# Designing a minibinder for a YbaB/EbfC DNA-binding family protein

The target is a YbaB/EbfC DNA-binding family protein.

Target sequence: MYGNTPFGEESTTAELTPDQRKLLRRELSSVAARTRELLPGEFVVGSEITTGVDGPRATVAVQPPVGAVVSADYAVDGEVDIDETEREDLAVGLAASAALQVKEAMHDDRSPTAR

Starting binder sequence: SMEAFKEYLKELVKYLIKESGLPPDFEEILTNVFEEFAGAMLEGEKYEEVLKNFIKQMFDLPDEEVEKIVKEVLKRVKEAAQ

Predicted complex (target, then binder):
Amino acid sequence: MYGNTPFGEESTTAELTPDQRKLLRRELSSVAARTRELLPGEFVVGSEITTGVDGPRATVAVQPPVGAVVSADYAVDGEVDIDETEREDLAVGLAASAALQVKEAMHDDRSPTAR
Amino acid sequence: SMEAFKEYLKELVKYLIKESGLPPDFEEILTNVFEEFAGAMLEGEKYEEVLKNFIKQMFDLPDEEVEKIVKEVLKRVKEAAQ
């Protein structure tokens, strides 16, 4: 009597259910909205859910008026709920990163030193 | 009061921008970021380290000066929240 044959393997976590996707999109939209509140209107903030090699990924990104896009992204691993504290952390971190990107872009010192 | 605190932050940001040689365009961005960091620090002490790192990177300041700034910001936001 050796051998546990699995029946009805648990659904993989590689895909979000419709309810999980709806919740995650609402949470990401909340992060994007708070990030937008921290930044002047010239910054464009967006969010998306994509499929990565390890399953779904969540991204919130900021395009500054100058400089490169900055983003926060993470693998969604079962827990799709981003509580209020985590949303604050993400929004503040994105705003800070976006400000640093503008600083980097405005510090345009491409002249090599003569040494 | 929170109004006095927000005015303090605006003046602090103006000062730091001038001392760091950043363009005045940064004033609105940085004031908003400081306000949100300060509010987050009221709700959890872990955000103190995040603000320290941000100020250090943004204004190229030594750790001692950054710590003094963050302590003063925390003190004032706590006083304003009472």

All structures and outcomes here are computed predictions, and none has been tested by experiment.

## Helix 2 and its neighbours

Each trial alters the parent sequence, meaning the best design so far, which at first is the starting binder. Its Ile29, in helix 2, rests against target Pro40, Phe43 and Ala99. Would you expect leucine in place of Ile29 to destabilise the complex?

Result: No, predicted stability stays about the same, and the parent sequence is kept. Leucine meets target Leu39 and Ala99, while binder Glu28 and Val33 lose their contacts with target Pro40 and Ala95, respectively. A nonpolar side chain of the same size seems acceptable here.

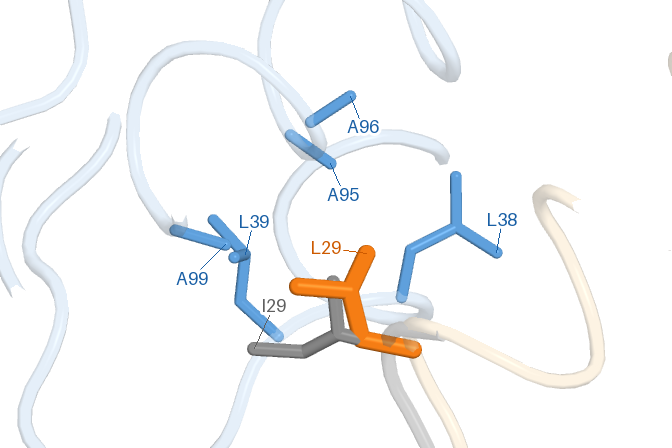
Leucine in place of Ile29 near target Leu39 and Ala99, with the old binder laid onto the new pose; close-ups show the old side chain gray, the new one orange and target residues blue. These views use one predicted model apiece and draw its polar contacts as dashes; the description keeps to bonds found in a majority of the models.

Binder Phe26, early in helix 2, lies against target Val102, Lys103 and Met106. What happens to binding with arginine in place of Phe26?

Result: Binding is predicted to deteriorate. The variant cannot be placed reliably on the target, so its contacts are unknown. A flexible, charged side chain is probably a poor substitute for a ring on this largely nonpolar patch.

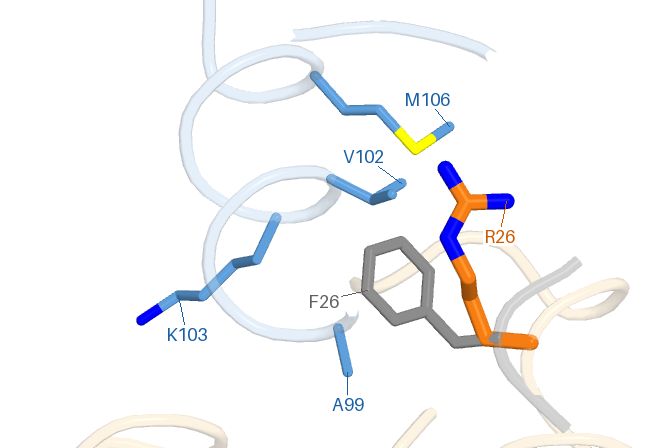
Arginine in place of Phe26, laid onto the earlier pose beside target Val102, Lys103 and Met106.

In helix 3, binder Lys46 forms a salt bridge with target Asp89. In which direction does leucine in place of Lys46 shift affinity?

Result: Downward; predicted affinity drops. No dependable bound arrangement emerges. Leucine cannot pair with a carboxylate, so the loss of charge attraction is a plausible cause.

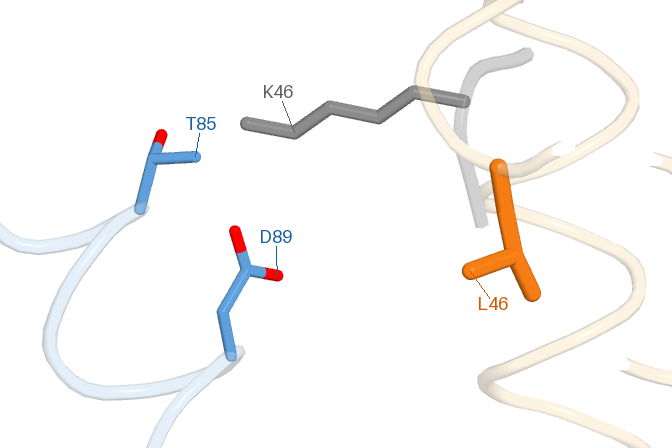
Leucine in place of Lys46, with target Thr85 and Asp89.

Binder Val33, midway along helix 2, touches target Ala95. With serine in place of Val33, is binding tightened or loosened?

Result: Loosened, according to the prediction, and the binder's position becomes uncertain. Small, polar serine probably covers the target's alanine less well, and its hydroxyl may lack a partner.

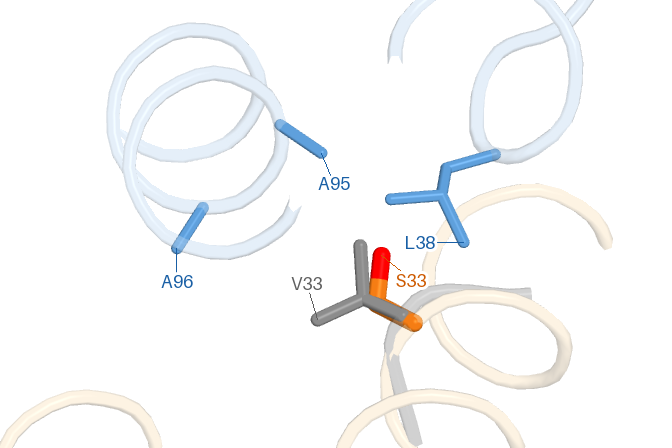
Serine in place of Val33, laid onto the earlier pose beside target Leu38, Ala95 and Ala96.

Return to binder Ile29 and its target partners Pro40, Phe43 and Ala99. Could tyrosine in place of Ile29 cost the binder some of its grip?

Result: Yes, the modelled grip loosens, with no trustworthy structure to inspect. Since leucine is tolerated, the likely difficulty is tyrosine's greater bulk or its polar tip.

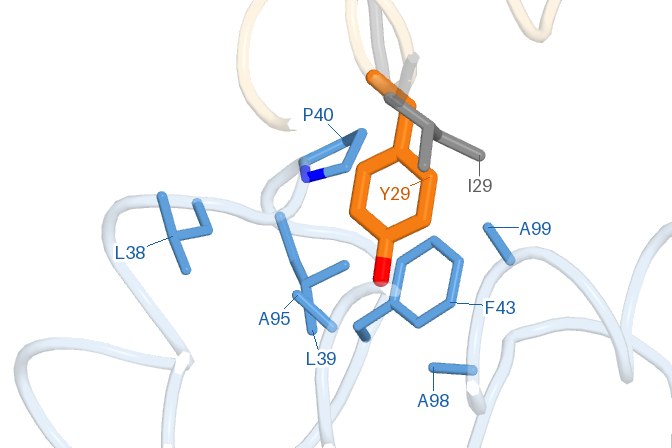
Tyrosine in place of Ile29, laid onto the earlier pose near target Leu39, Pro40, Phe43 and Ala99.

Next along helix 2, binder Leu30 only grazes target Ala99. Would you expect valine in place of Leu30 to destabilise the complex?

Result: Yes, the complex is predicted to be less stable, and its geometry is unresolved. So faint a contact does not explain the loss. Valine's shorter reach and lower preference for helices may disturb the binder's own fold.

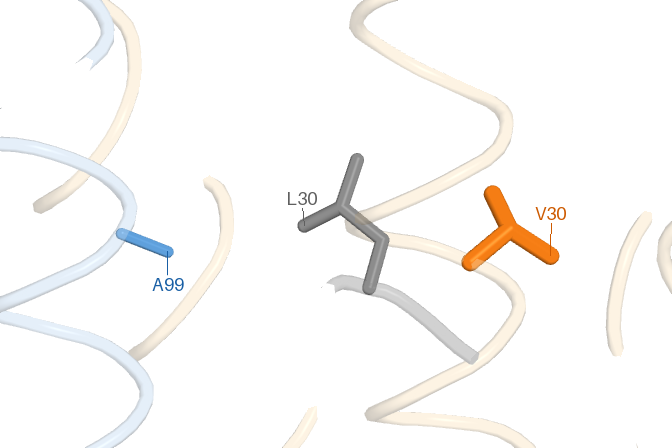
Valine in place of Leu30, laid onto the earlier pose beside target Ala99.

Binder Leu22, in the loop before helix 2, makes only slight contact with target Lys103. What happens to binding with valine in place of Leu22?

Result: Binding is expected to deteriorate. The variant has no clear placement, and the original contact offers little explanation. Leucine perhaps helps to seat the loop, where binder Pro23 meets target Met106.

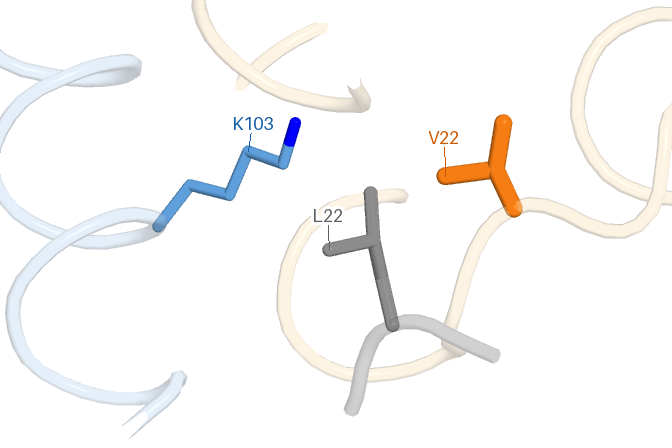
Valine in place of Leu22, laid onto the earlier pose beside target Lys103.

## Where helix 2 gives way to helix 3

Binder Glu43, at the end of helix 2, has no lasting contact with the target. In which direction does lysine in place of Glu43 shift affinity?

Result: Upward; predicted affinity rises greatly, and Lys43 joins the parent sequence. It forms a salt bridge with target Glu88, and binder Met58 gains a backbone hydrogen bond to target Lys103. Reversing the charge probably turns repulsion from the target's acidic Glu88 and Asp89 into attraction.

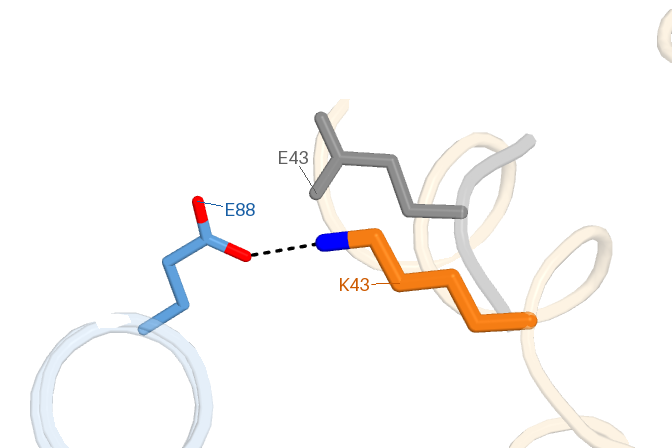
Lysine in place of Glu43, with target Glu88.

Binder Tyr47, in helix 3, leans on target Asp89 and forms a hydrogen bond with it. With asparagine in place of Tyr47, is binding tightened or loosened?

Result: Loosened greatly, by the look of the prediction. Asparagine makes no persistent target contact, probably because it is too short. Binder Glu28 loses target Pro40, and binder Met58 loses its backbone hydrogen bond. Binder Glu45 now touches target Thr85 and binder Lys46 regains its salt bridge with target Asp89, but these gains do not compensate.

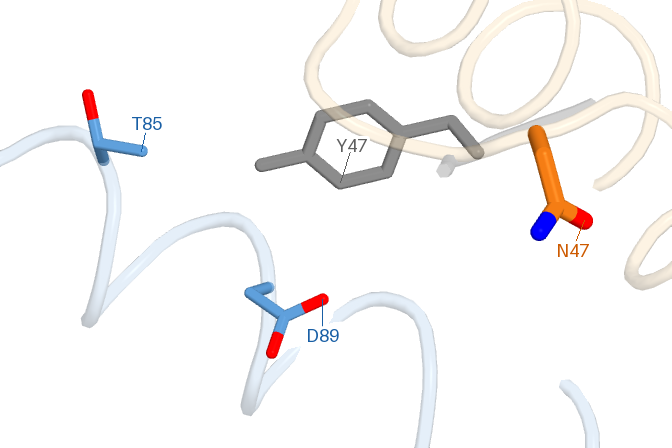
Asparagine in place of Tyr47, with target Thr85 and Asp89.

In the parent sequence, Lys46 now only brushes target Asp89, while Tyr47 keeps its hydrogen bond to that residue. Could isoleucine in place of Lys46, together with phenylalanine in place of Tyr47, cost the binder some grip?

Result: Yes, the predicted grip loosens sharply, and no reliable complex emerges. The pair removes a positive charge and a hydroxyl, both suited to an aspartate. That probably matters, although the two effects cannot be separated.

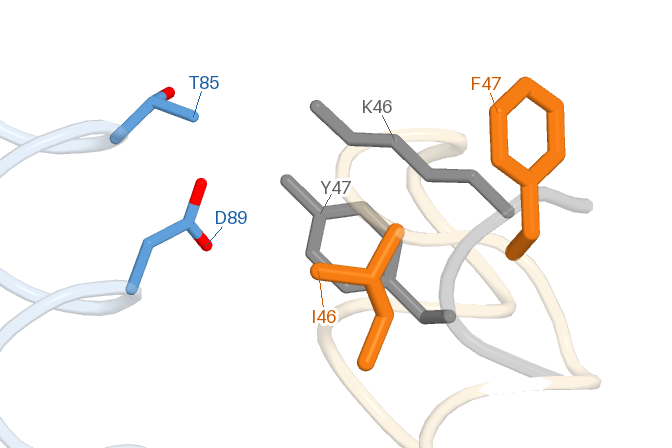
Isoleucine in place of Lys46 and phenylalanine in place of Tyr47, laid onto the earlier pose beside target Thr85 and Asp89.

## The binding faces of helices 2 and 3

Binder Phe37, in helix 2, touches target Val92. Binder Met58, in helix 3, lies against target Ala99, Leu100 and Lys103, with a backbone hydrogen bond to the last. Would you expect tyrosine in place of Phe37 and arginine in place of Met58 to destabilise the complex?

Result: Yes, computed stability falls steeply, and the binding geometry is uncertain. A charged arginine on a mostly nonpolar surface, beside target Lys103, is a plausible cause, but this trial isolates neither replacement.

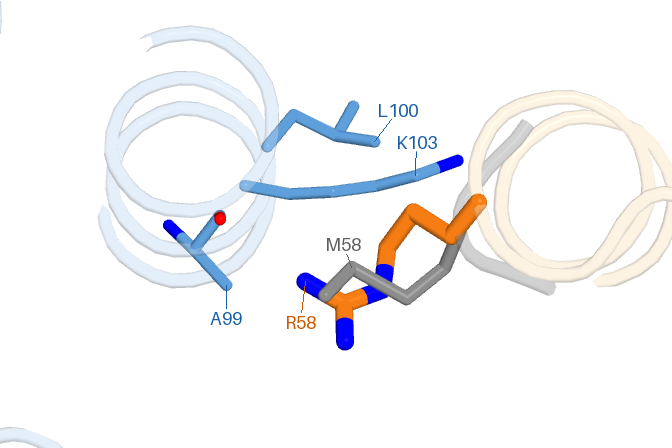
Arginine in place of Met58, laid onto the earlier pose beside target Ala99, Leu100 and Lys103.

Binder Ile29 currently touches target Leu39, Pro40, Phe43 and Ala99. Further along helix 2, Glu36 forms a salt bridge with target Arg34, touches target Leu38 and Val92, and sits near the like charge of target Glu88. What happens to binding with leucine in place of Ile29 and alanine in place of Glu36?

Result: Binding is predicted to deteriorate. Both positions keep their nonpolar partners, but the salt bridge disappears. Binder Phe54 gains contact with target Ala99, and binder Glu28 loses target Pro40. Leucine alone is about neutral in the starting binder, which suggests, without proving, that alanine or the combination is responsible.

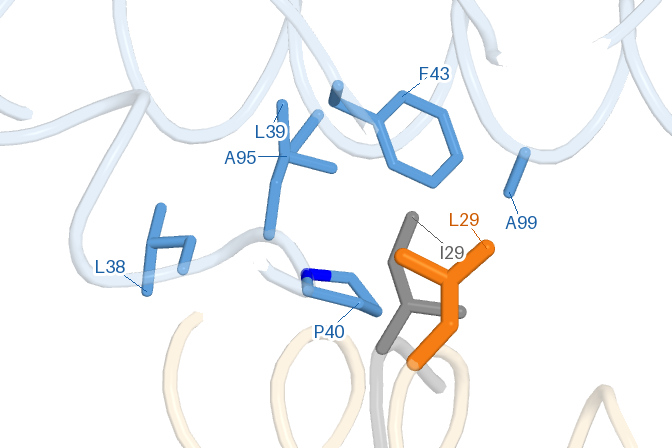
Leucine in place of Ile29, with target Leu39, Pro40, Phe43 and Ala99.

The parent sequence thus still has Glu36 paired with target Arg34, and Phe37 against target Val92. In which direction do glycine in place of Glu36 and tyrosine in place of Phe37 shift affinity?

Result: Upward; predicted affinity rises, and both replacements enter the parent sequence. Tyrosine touches target Ala96 as well as Val92, while glycine only skims target Glu88 and Val92. Broader ring contact and relief of charge repulsion may outweigh the lost salt bridge. Yet alanine also removes that charge, and tyrosine also appears in a losing pair, so neither replacement earns the credit alone.

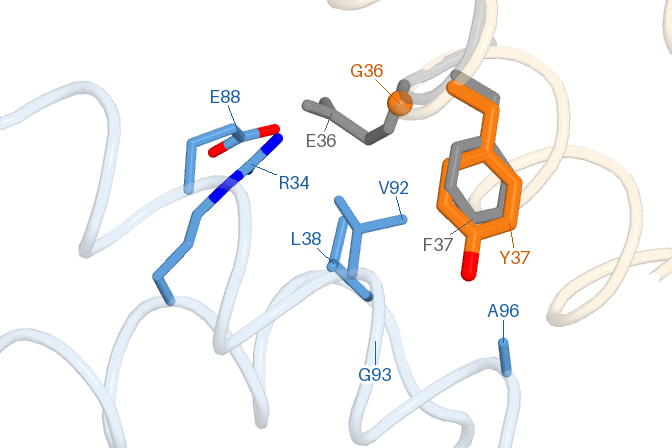
Glycine in place of Glu36 and tyrosine in place of Phe37, with target Arg34, Glu88, Val92 and Ala96.

Binder Tyr37 now covers target Val92 and Ala96, while binder Phe54, in helix 3, covers target Ala96 and Leu100. With leucine in place of Tyr37 and tryptophan in place of Phe54, is binding tightened or loosened?

Result: Much loosened, in the prediction. Leucine reaches only target Val92, while tryptophan adds target Ala99. Binder Phe26 loses that same alanine, and binder Asn32 loses its hydrogen bond to the backbone of target Leu38. Shrinking one side chain while enlarging the other may shift how the helices sit.

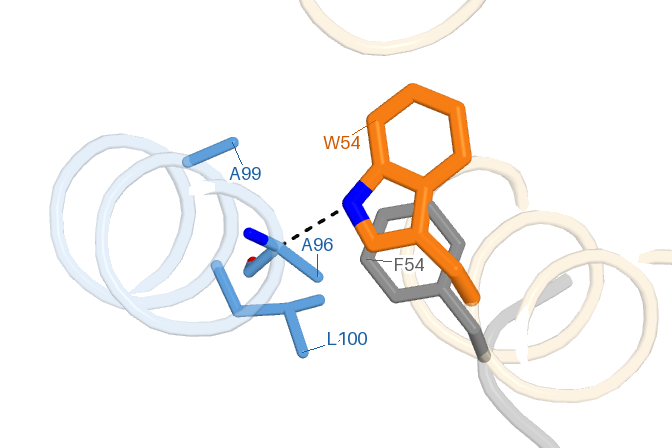
Tryptophan in place of Phe54, with target Ala96, Ala99 and Leu100.

## The first half of helix 2

In the parent sequence, Phe26 contacts target Ala99, Val102, Lys103 and Met106. Could histidine in place of Phe26 cost the binder some grip?

Result: Yes, the modelled grip is far weaker, and the binder cannot be positioned with confidence. Histidine is aromatic, but smaller and more polar. Together with the arginine trial, this suggests that the patch needs a hydrophobic partner.

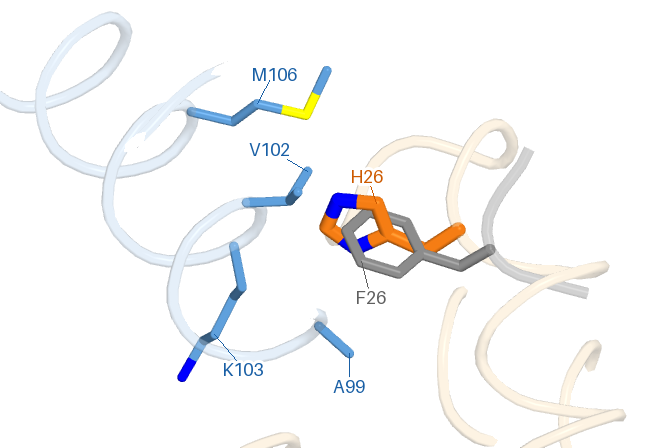
Histidine in place of Phe26, laid onto the earlier pose beside target Ala99, Val102, Lys103 and Met106.

Binder Asn32 rests against target Leu38 and forms a hydrogen bond with its backbone. Would you expect arginine in place of Asn32 to destabilise the complex?

Result: Yes, the complex is predicted to be far less stable. Arginine still touches target Leu38 but lacks the hydrogen bond, and binder Ile29 loses target Leu39. The short amide probably meets the backbone at a distance that suits the long arginine poorly.

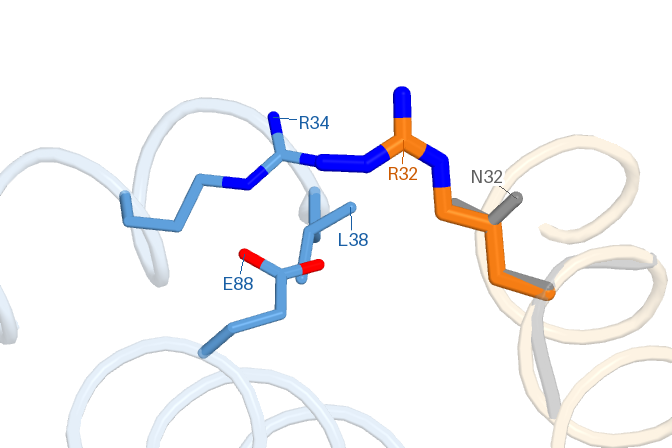
Arginine in place of Asn32 near target Arg34, Leu38 and Glu88, with the old binder laid onto the new pose.

## The whole interface

The best design of the series carries glycine in place of Glu36, tyrosine in place of Phe37 and lysine in place of Glu43. Its predicted binding is far better than that of the starting binder, and its interface is modelled with confidence.

Final binder sequence: SMEAFKEYLKELVKYLIKESGLPPDFEEILTNVFEGYAGAMLKGEKYEEVLKNFIKQMFDLPDEEVEKIVKEVLKRVKEAAQ

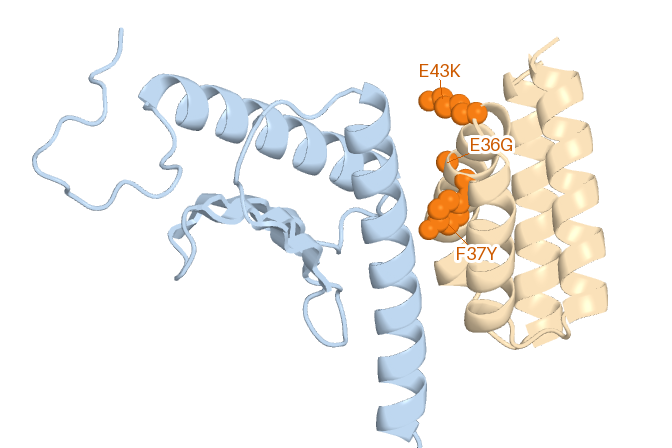
The final complex, with the target pale blue, the binder pale orange and side chains that differ from the start as orange spheres.

The predictions favor a largely hydrophobic face against the target helix running from Val92 to Met106. On the binder, this means phenylalanine at 26, a medium aliphatic side chain at 29 and valine at 33. Tyr37, Phe54 and Met58 complete the face, though the evidence for them, as for Gly36, comes only from paired replacements.

Around that face, the predictions favor specific polar partners: binder Asn32 for the backbone of target Leu38, binder Lys43 for target Glu88, and binder Tyr47 for target Asp89, with binder Lys46 kept nearby. They weigh against polar or charged side chains at binder positions 26 and 33, a bulky ring at 29, a long side chain at 32, negative charge at 43, a short side chain at 47, and trimming Leu22 or Leu30 to valine.